Target, a winged helix-turn-helix domain-containing protein from Pseudomonadota: MSEIIGTNAGTIWRYLDKHGPTTVAKLIRETGVDEKTIQRSIGWLAQEDKVTIELVNRAETIALK

Starting antibody Fv: VH: QVQLVQSGAEVKKPGSSVKVSCKASGGSITDLANSWVRQAPGQGLEWMGWILPIYGMTNYAQKFQGRVIITADESSNTAYMELNSLKSEDTAVYYCAKHGNDVIIISATGSLGYFDIWGQGTMVTVSS VL: DIVLTQTPLSLPVSLGDQASISCRSSQSLVYSNGNTYLHWYLQKPGQSPKLLIYKASNRFSGVPDRFSGSGSGTDFTLKISRVEAEDLGVYFCSQSLRSRSLTFGAGTKLELK

Predicted starting complex, target first:
Amino acid sequence: MSEIIGTNAGTIWRYLDKHGPTTVAKLIRETGVDEKTIQRSIGWLAQEDKVTIELVNRAETIALK
Amino acid sequence: QVQLVQSGAEVKKPGSSVKVSCKASGGSITDLANSWVRQAPGQGLEWMGWILPIYGMTNYAQKFQGRVIITADESSNTAYMELNSLKSEDTAVYYCAKHGNDVIIISATGSLGYFDIWGQGTMVTVSS
Amino acid sequence: DIVLTQTPLSLPVSLGDQASISCRSSQSLVYSNGNTYLHWYLQKPGQSPKLLIYKASNRFSGVPDRFSGSGSGTDFTLKISRVEAEDLGVYFCSQSLRSRSLTFGAGTKLELK
Repeated sequence: MSEIIGTNAGTIWRYLDKHGPTTVAKLIRETGVDEKTIQRSIGWLAQEDKVTIELVNRAETIALK
Repeated sequence: QVQLVQSGAEVKKPGSSVKVSCKASGGSITDLANSWVRQAPGQGLEWMGWILPIYGMTNYAQKFQGRVIITADESSNTAYMELNSLKSEDTAVYYCAKHGNDVIIISATGSLGYFDIWGQGTMVTVSS
Repeated sequence: DIVLTQTPLSLPVSLGDQASISCRSSQSLVYSNGNTYLHWYLQKPGQSPKLLIYKASNRFSGVPDRFSGSGSGTDFTLKISRVEAEDLGVYFCSQSLRSRSLTFGAGTKLELK
């Protein structure tokens, strides 16, 4: 796995641990990570069963499992 | 409204491969969770796998793991399903289908939505 | 894999009849968020399947109100209050609870006597 994706996956995990369920838009804004990197890091976390991605009418919310 | 249009019918020999295309219109392929489902003549429906391009995620049914490759190409707004090492029992109509976005919970152990939009189907015949 | 058992496999009717189709799941289809991931599709002859009912009881857009779905957990029913000619075809239940293993019932053929 890319070092950039792995590092940002850790950043996302820690943010969610502190703040609870968070939208993708808010994660981009609050972490400063670009959208594509956020999306690939979220995908990695979801494949590892660390987070869920809830899709409701294109509103995407990320939560720790 | 999203529409899915698939490539035309194919006749293949055993041992070869087939690649079926599914072009989206009325929406972006990267905004879609979509699956491939097949139906042998006179038989029921069998799920093969799905792709969610925006998050770089794919999942394949265990039966097809190692033989199926599902991809998406943003520039052509098209998803693809490639099935390798064809056998006569792979003779079927192959459908692409979009998952609804009402509520989908994506993870290794999560849930997906229903299939709300289906392509017209592509007949693949495998015979010697 | 979650097994879906449909009964009957063939359902002969006259137009205007009430029809009832059963789908039983080998496991509960309720996710922790309270949603039930059981869906119904109709495949008319020579056509792709089309969604009728999602999450056990919700009619999809454009589906006539003569179609209704009910049930929860493991036992589900699709009812047609008054069968019309356009309703003939094969009805499939499907579960999407397990994102790594989506499955379908074997189908129920609704046909004229």

The site spans a target helix carrying Q39 to Q47, the loop at D49, and the strand from V51 to V56. Heavy-chain CDR-H2 rests on the helix, while CDR-H3 runs along the strand, pairing backbone to backbone. Numbering is sequential along each chain, not by an antibody scheme. All structures and outcomes here are computed, and none has been confirmed by experiment.

## Variant 1

The heavy-chain edits are D102N, I104V and T109S. D102 grazes target L55, I104 packs and backbone-pairs with it, and T109 packs on target D49 and hydrogen-bonds to D49 and K65. The variant looks like a better predicted binder than the start and becomes the incumbent.

V104 and S109 shed packing but keep their hydrogen bonds, and heavy-chain N101 and A108 gain bonds to target N57 and D49. The loop may seat better, though no single edit can be credited.

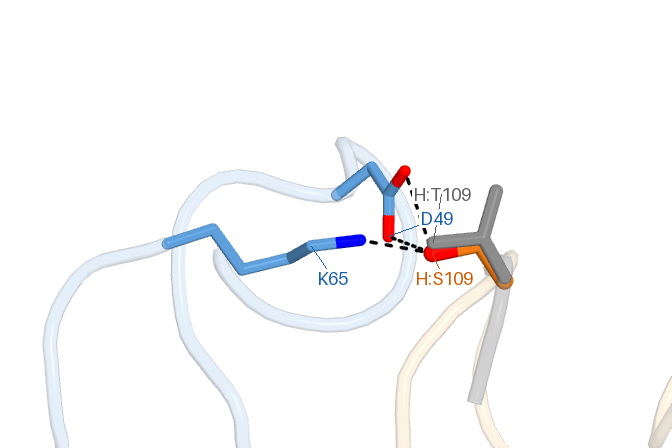
Heavy-chain T109S by target D49 and K65, with the old side chain gray, the new orange and the target blue. Throughout, dashed lines are the polar contacts of just the one model drawn; only those that persist from model to model count as bonds in the text.

## Variant 2

Next come heavy-chain Y55K, I106E and S107T. Y55 packs on target Q39, I42 and I53, I106 on target I53 and L55, and S107 on target T52 while bonding to D49. The modelled complex seems far more loosely bound.

K55 forms a salt bridge with target E60, but E106 loses the backbone bond to target I53 and T107 makes only glancing contact. Charge is probably ill-suited to the greasy patch under 106.

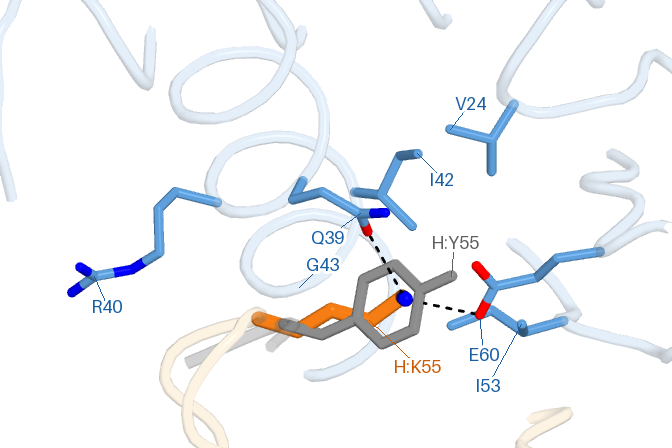
Heavy-chain Y55K among target Q39, I42, I53 and E60.

## Variant 3

Heavy-chain M57T, S107V and S109Y replace a methionine lying on target G43, A46 and Q47 and two serines bonded to target D49. Predicted affinity falls steeply.

No reliable pose emerges, so I can only suspect the loss of both serine hydroxyls.

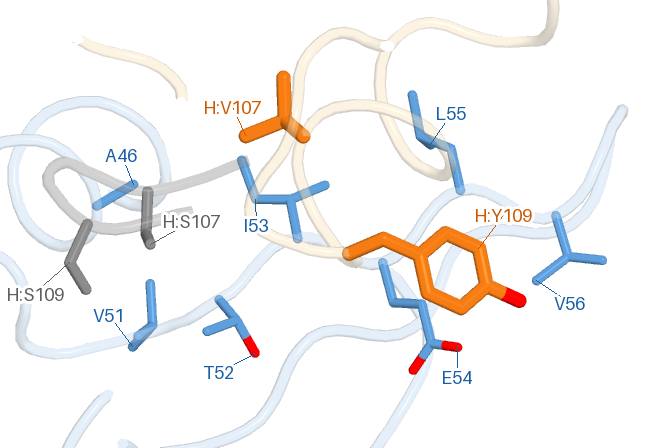
Heavy-chain S107V and S109Y, overlaid on the incumbent's pose, near target A46 and V51 to V56.

## Variant 4

The edits are heavy-chain L52F and T58K. L52 has no steady contact, and T58 bonds through its backbone to target Q47. The pair boosts predicted binding, and this variant becomes the incumbent.

F52 reaches target L55, and heavy-chain N101 and V103 gain packing on target L55 and V56. K58 makes the same backbone bond as before. A ring covering exposed leucine is a plausible explanation, but the edits are not tested separately.

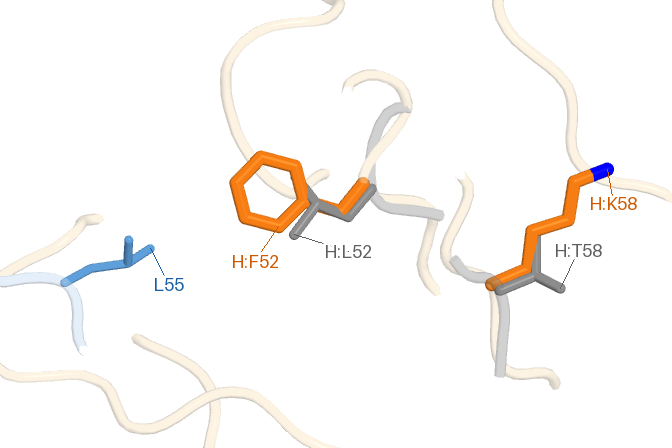
Heavy-chain T58K and L52F, with target L55.

## Variant 5

Here we have heavy-chain Y55M, N102D and V104Y. Y55 sits in its pocket, bonded to target E60; N102 grazes target L55 and N57; V104 backbone-pairs with target L55. Predicted affinity trails the incumbent's by far.

The pose is uncertain. Aspartate at 102 is compatible with the starting pose, so the other two edits seem likelier causes.

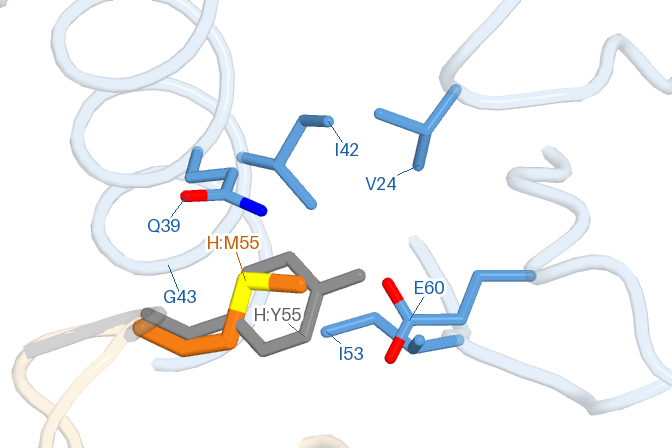
Heavy-chain Y55M near target Q39, I42, I53 and E60.

## Variant 6

Heavy-chain I54A and S107K alter I54's packing partner role at target Q39 and S107's contacts with target D49 and T52. The variant looks like a much worse predicted binder.

A54 hardly reaches the target. K107 moves to target A46 and Q47, and heavy-chain N102 and I105 now pair with target L55 and I53. The strand appears to slip register, perhaps because lysine cannot fit serine's place.

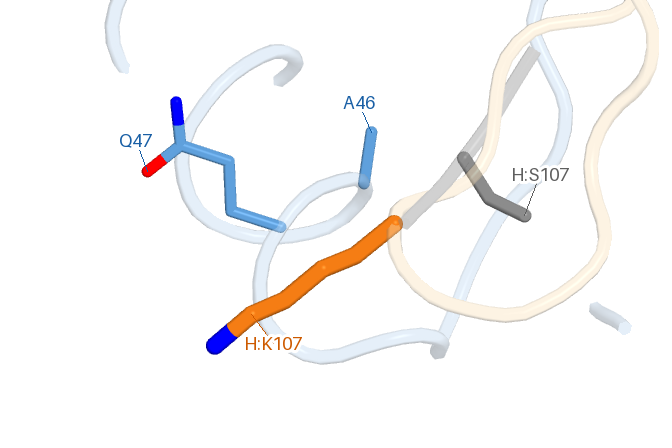
Heavy-chain S107K by target A46 and Q47, with the incumbent overlaid on the new pose.

## Variant 7

Heavy-chain K58S and A108D change a residue backbone-bonded to target Q47 and one nestled against target A46, Q47 and D49. The modelled complex seems much more loosely bound.

S58 loses steady contact. D108 keeps its backbone bonds but sets a carboxylate against target D49, which is probably repulsive.

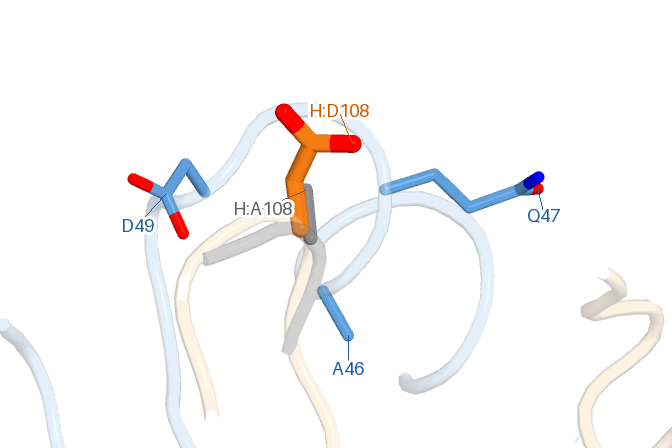
Heavy-chain A108D beside target A46, Q47 and D49.

## Variant 8

Heavy-chain V104L, I106L and S107I alter the stretch contacting target L55, I53, T52 and D49. Predicted affinity is sharply reduced.

There is no trustworthy pose. Leucine favors strands less than valine or isoleucine does, and I107 lacks a hydroxyl; either could matter.

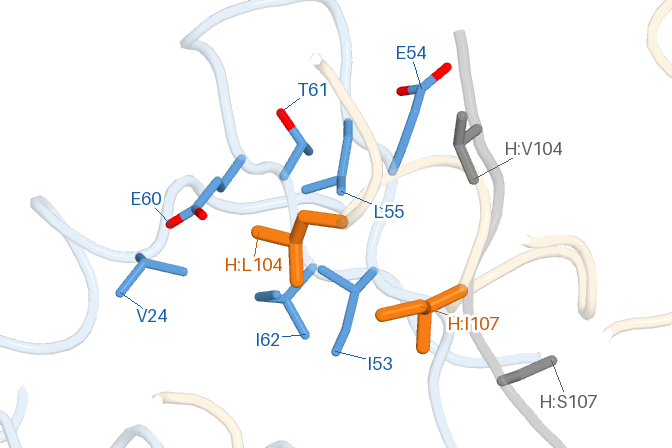
Heavy-chain V104L and S107I, overlaid on the incumbent's pose, near target I53, E54 and L55.

## Variant 9

The edits are heavy-chain M57Q and V103Y. M57 covers target G43, A46 and Q47, while V103 backbone-pairs with target L55 and packs on V56. Together they greatly reduce predicted binding.

Q57 trades its packing for a bond to the target G43 backbone, and Y103 leaves target V56. That bond seems poor compensation for the lost nonpolar contact.

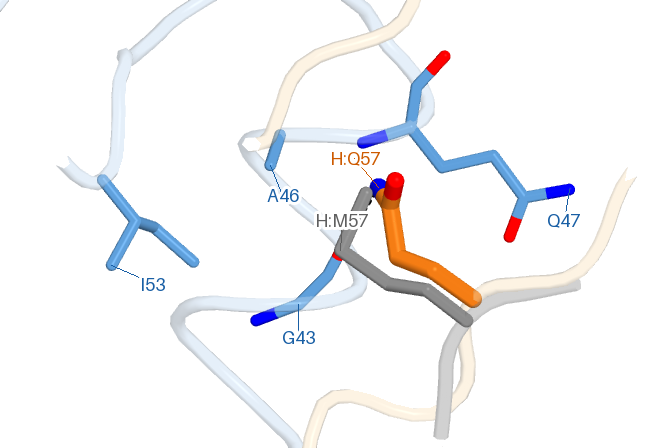
Heavy-chain M57Q by target G43, A46 and Q47.

## Variant 10

Heavy-chain I54L, I105Y and I106Y replace isoleucines packing on target Q39, on T52 and E54, and on I53 and L55, respectively. Predicted affinity lags well behind the incumbent's.

L54 adds a backbone bond to target R40, but Y105 and Y106 lose packing on target T52 and I53. The rings probably fit this strand less snugly.

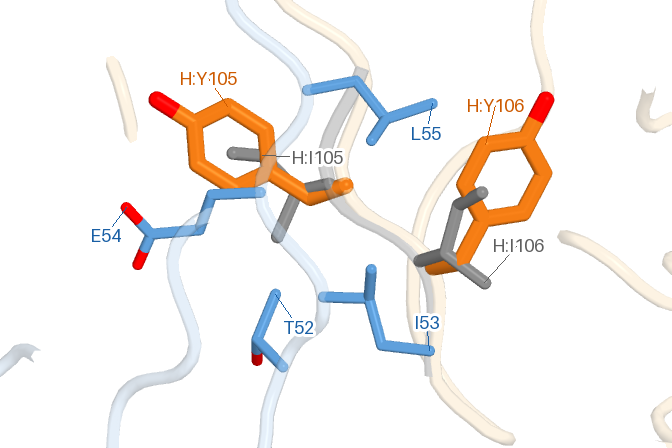
Heavy-chain I106Y and I105Y along target T52 to L55.

## Variant 11

Heavy-chain I54L is paired with Y55F. Both original residues pack on target Q39, and Y55 also bonds to target E60. This looks like a far worse predicted binder.

F55 fills the same pocket without that bond, and heavy-chain N101 loses contacts with target N57. The hydroxyl probably matters, though I54L may share the blame.

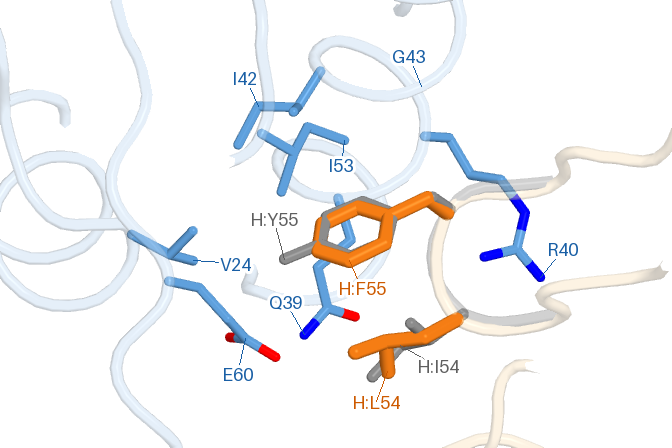
Heavy-chain Y55F and I54L near target Q39, I42, I53 and E60.

## Variant 12

Heavy-chain N102G and S107T change a residue brushing target L55 and N57 and one engaging target D49 and T52. The modelled complex seems considerably looser.

T107 keeps serine's contacts, so local changes explain little. Heavy-chain N101 loses its backbone pairing with target N57, perhaps because glycine loosens the loop.

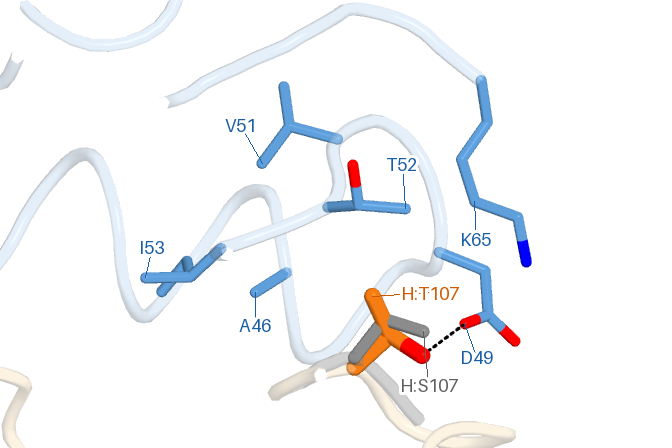
Heavy-chain S107T near target D49, T52 and K65.

## Variant 13

Heavy-chain K58V, S107Y and A108L replace residues that bond to target Q47, D49 and A46. Predicted affinity drops heavily.

No dependable pose results. Two bulky side chains probably crowd the turn by target D49.

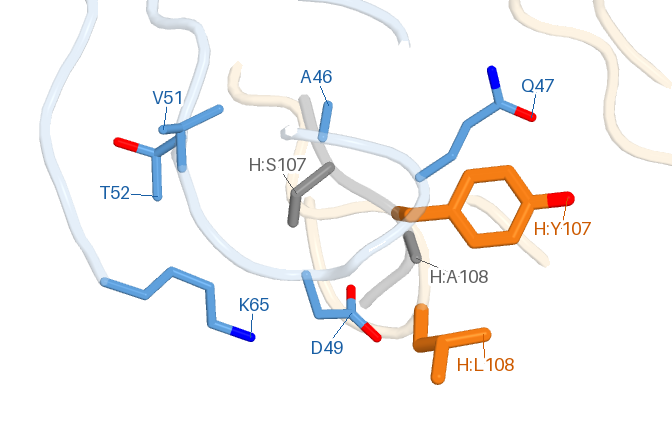
Heavy-chain S107Y and A108L near target A46, Q47, D49 and T52.

## Variant 14

Heavy-chain Y55Q and N102T change the ring over target I42 and I53 and the light contact with target L55 and N57. They strongly reduce predicted binding.

The pose is unresolved. Losing the ring is my main suspect, since N102 touches so little.

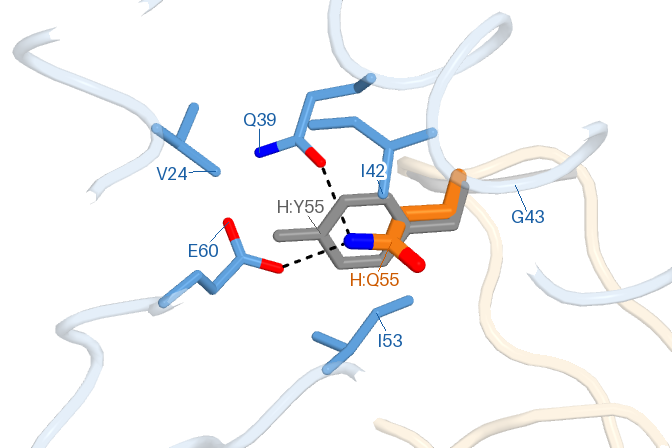
Heavy-chain Y55Q near target Q39, I42, I53 and E60.

## Variant 15

The edits are heavy-chain I105L and A108L. I105 packs on target T52 and E54, and A108 backbone-bonds to target A46 and D49. Predicted affinity falls far short of the incumbent's.

Both leucines merely skim the target, and position 108 loses its bonds. Extra bulk there may hold the backbone away.

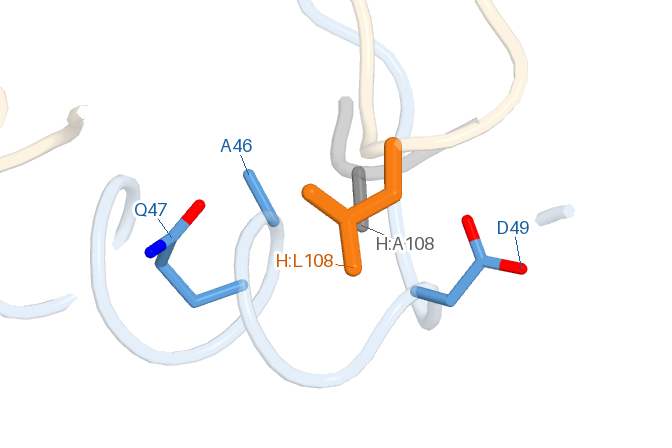
Heavy-chain A108L beside target A46, Q47 and D49.

## Variant 16

Here are heavy-chain I54N, N101L and N102T. I54 rests on target Q39, N101 packs on target L55 and bonds to N57, and N102 grazes both. The variant looks like a much weaker predicted binder.

N54 gains a backbone bond to target R40, but L101 retains only the target L55 packing. Releasing target N57 probably unpins this end of the loop.

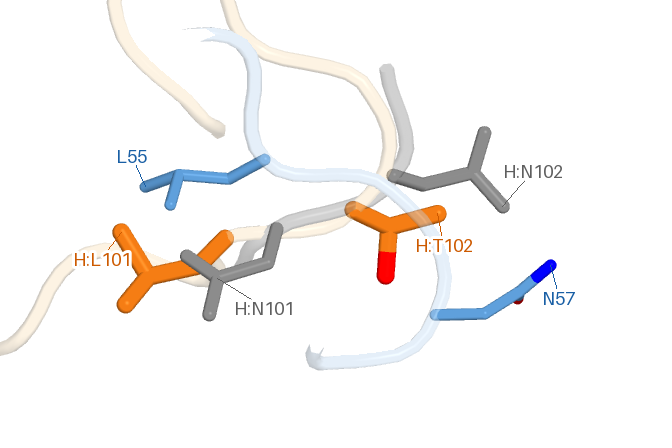
Heavy-chain N101L and N102T by target L55 and N57.

## Variant 17

Heavy-chain Y55H, A108Y and S109F replace the tyrosine bonded to target E60 and two small residues bonded to target D49. The complex is predicted to be far more loosely bound.

No pose is convincing. Crowding and the loss of S109's hydroxyl are plausible causes, inseparable from the change at 55.

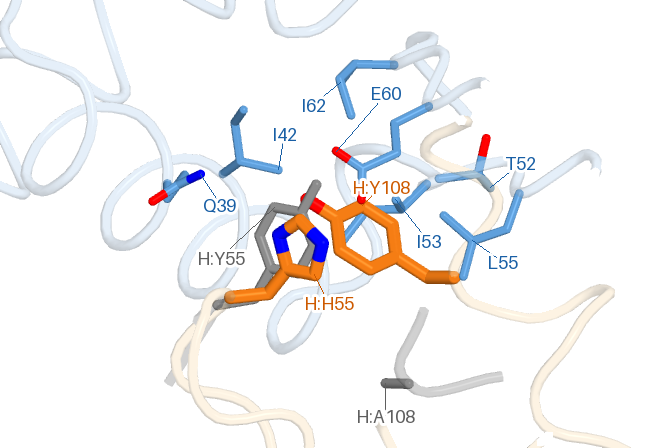
Heavy-chain Y55H and A108Y, overlaid on the incumbent's pose, near target Q39, I42, I53 and E60.

## Variant 18

Heavy-chain F52Y and V103I enlarge residues packing on target L55 and V56. Predicted affinity is greatly reduced.

Both packing contacts fade, as does the salt bridge from heavy-chain E74 to target K36. The fit may be tight, though the contacts do not fully explain so large an effect.

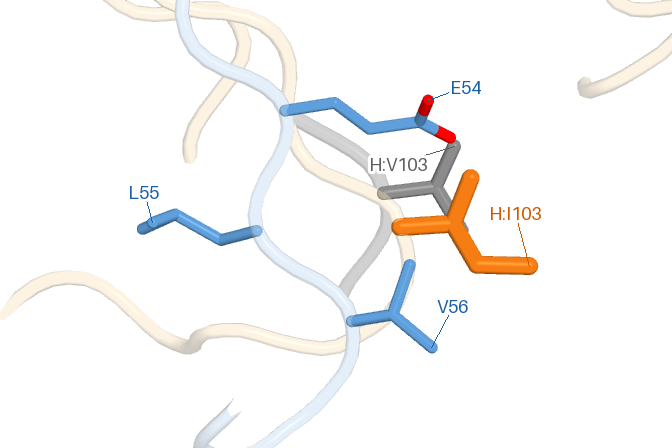
Heavy-chain V103I by target E54, L55 and V56.

## What the target wants

The best design is variant 4, carrying heavy-chain L52F, T58K, D102N, I104V and T109S, with a confident pose and far better predicted binding than the start.

Final sequence: VH: QVQLVQSGAEVKKPGSSVKVSCKASGGSITDLANSWVRQAPGQGLEWMGWIFPIYGMKNYAQKFQGRVIITADESSNTAYMELNSLKSEDTAVYYCAKHGNNVVIISASGSLGYFDIWGQGTMVTVSS VL: DIVLTQTPLSLPVSLGDQASISCRSSQSLVYSNGNTYLHWYLQKPGQSPKLLIYKASNRFSGVPDRFSGSGSGTDFTLKISRVEAEDLGVYFCSQSLRSRSLTFGAGTKLELK

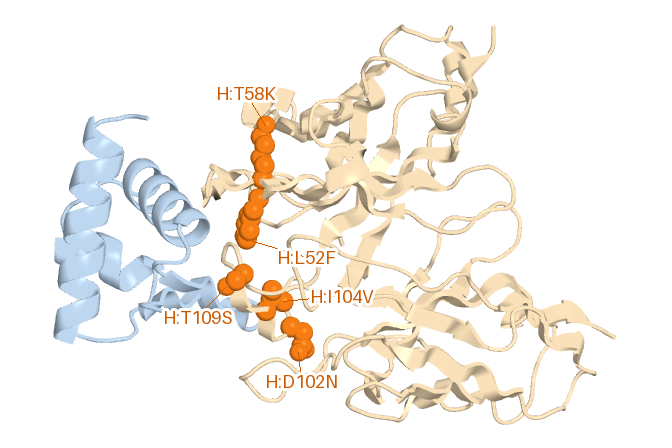
The final complex, with the target pale blue, the binder pale orange and the changed side chains as orange spheres.

The predictions favor a CDR-H3 strand paired with target I53 and L55, with branched aliphatic residues at heavy-chain 103 to 106 and N101 holding target N57. At the turn they favor small residues: heavy-chain S107, A108 and S109, bonding around target A46, D49 and K65.

In CDR-H2 they favor nonpolar cover, with F52 on target L55, I54 on target Q39 and M57 on the target helix. Heavy-chain Y55 offers both a ring for target I42 and I53 and a hydroxyl for target E60.

They disfavor bulk at heavy-chain 107 to 109, acidic residues at 106 or 108, and replacing Y55. Since every variant combines edits, these preferences are inferences from groups of changes.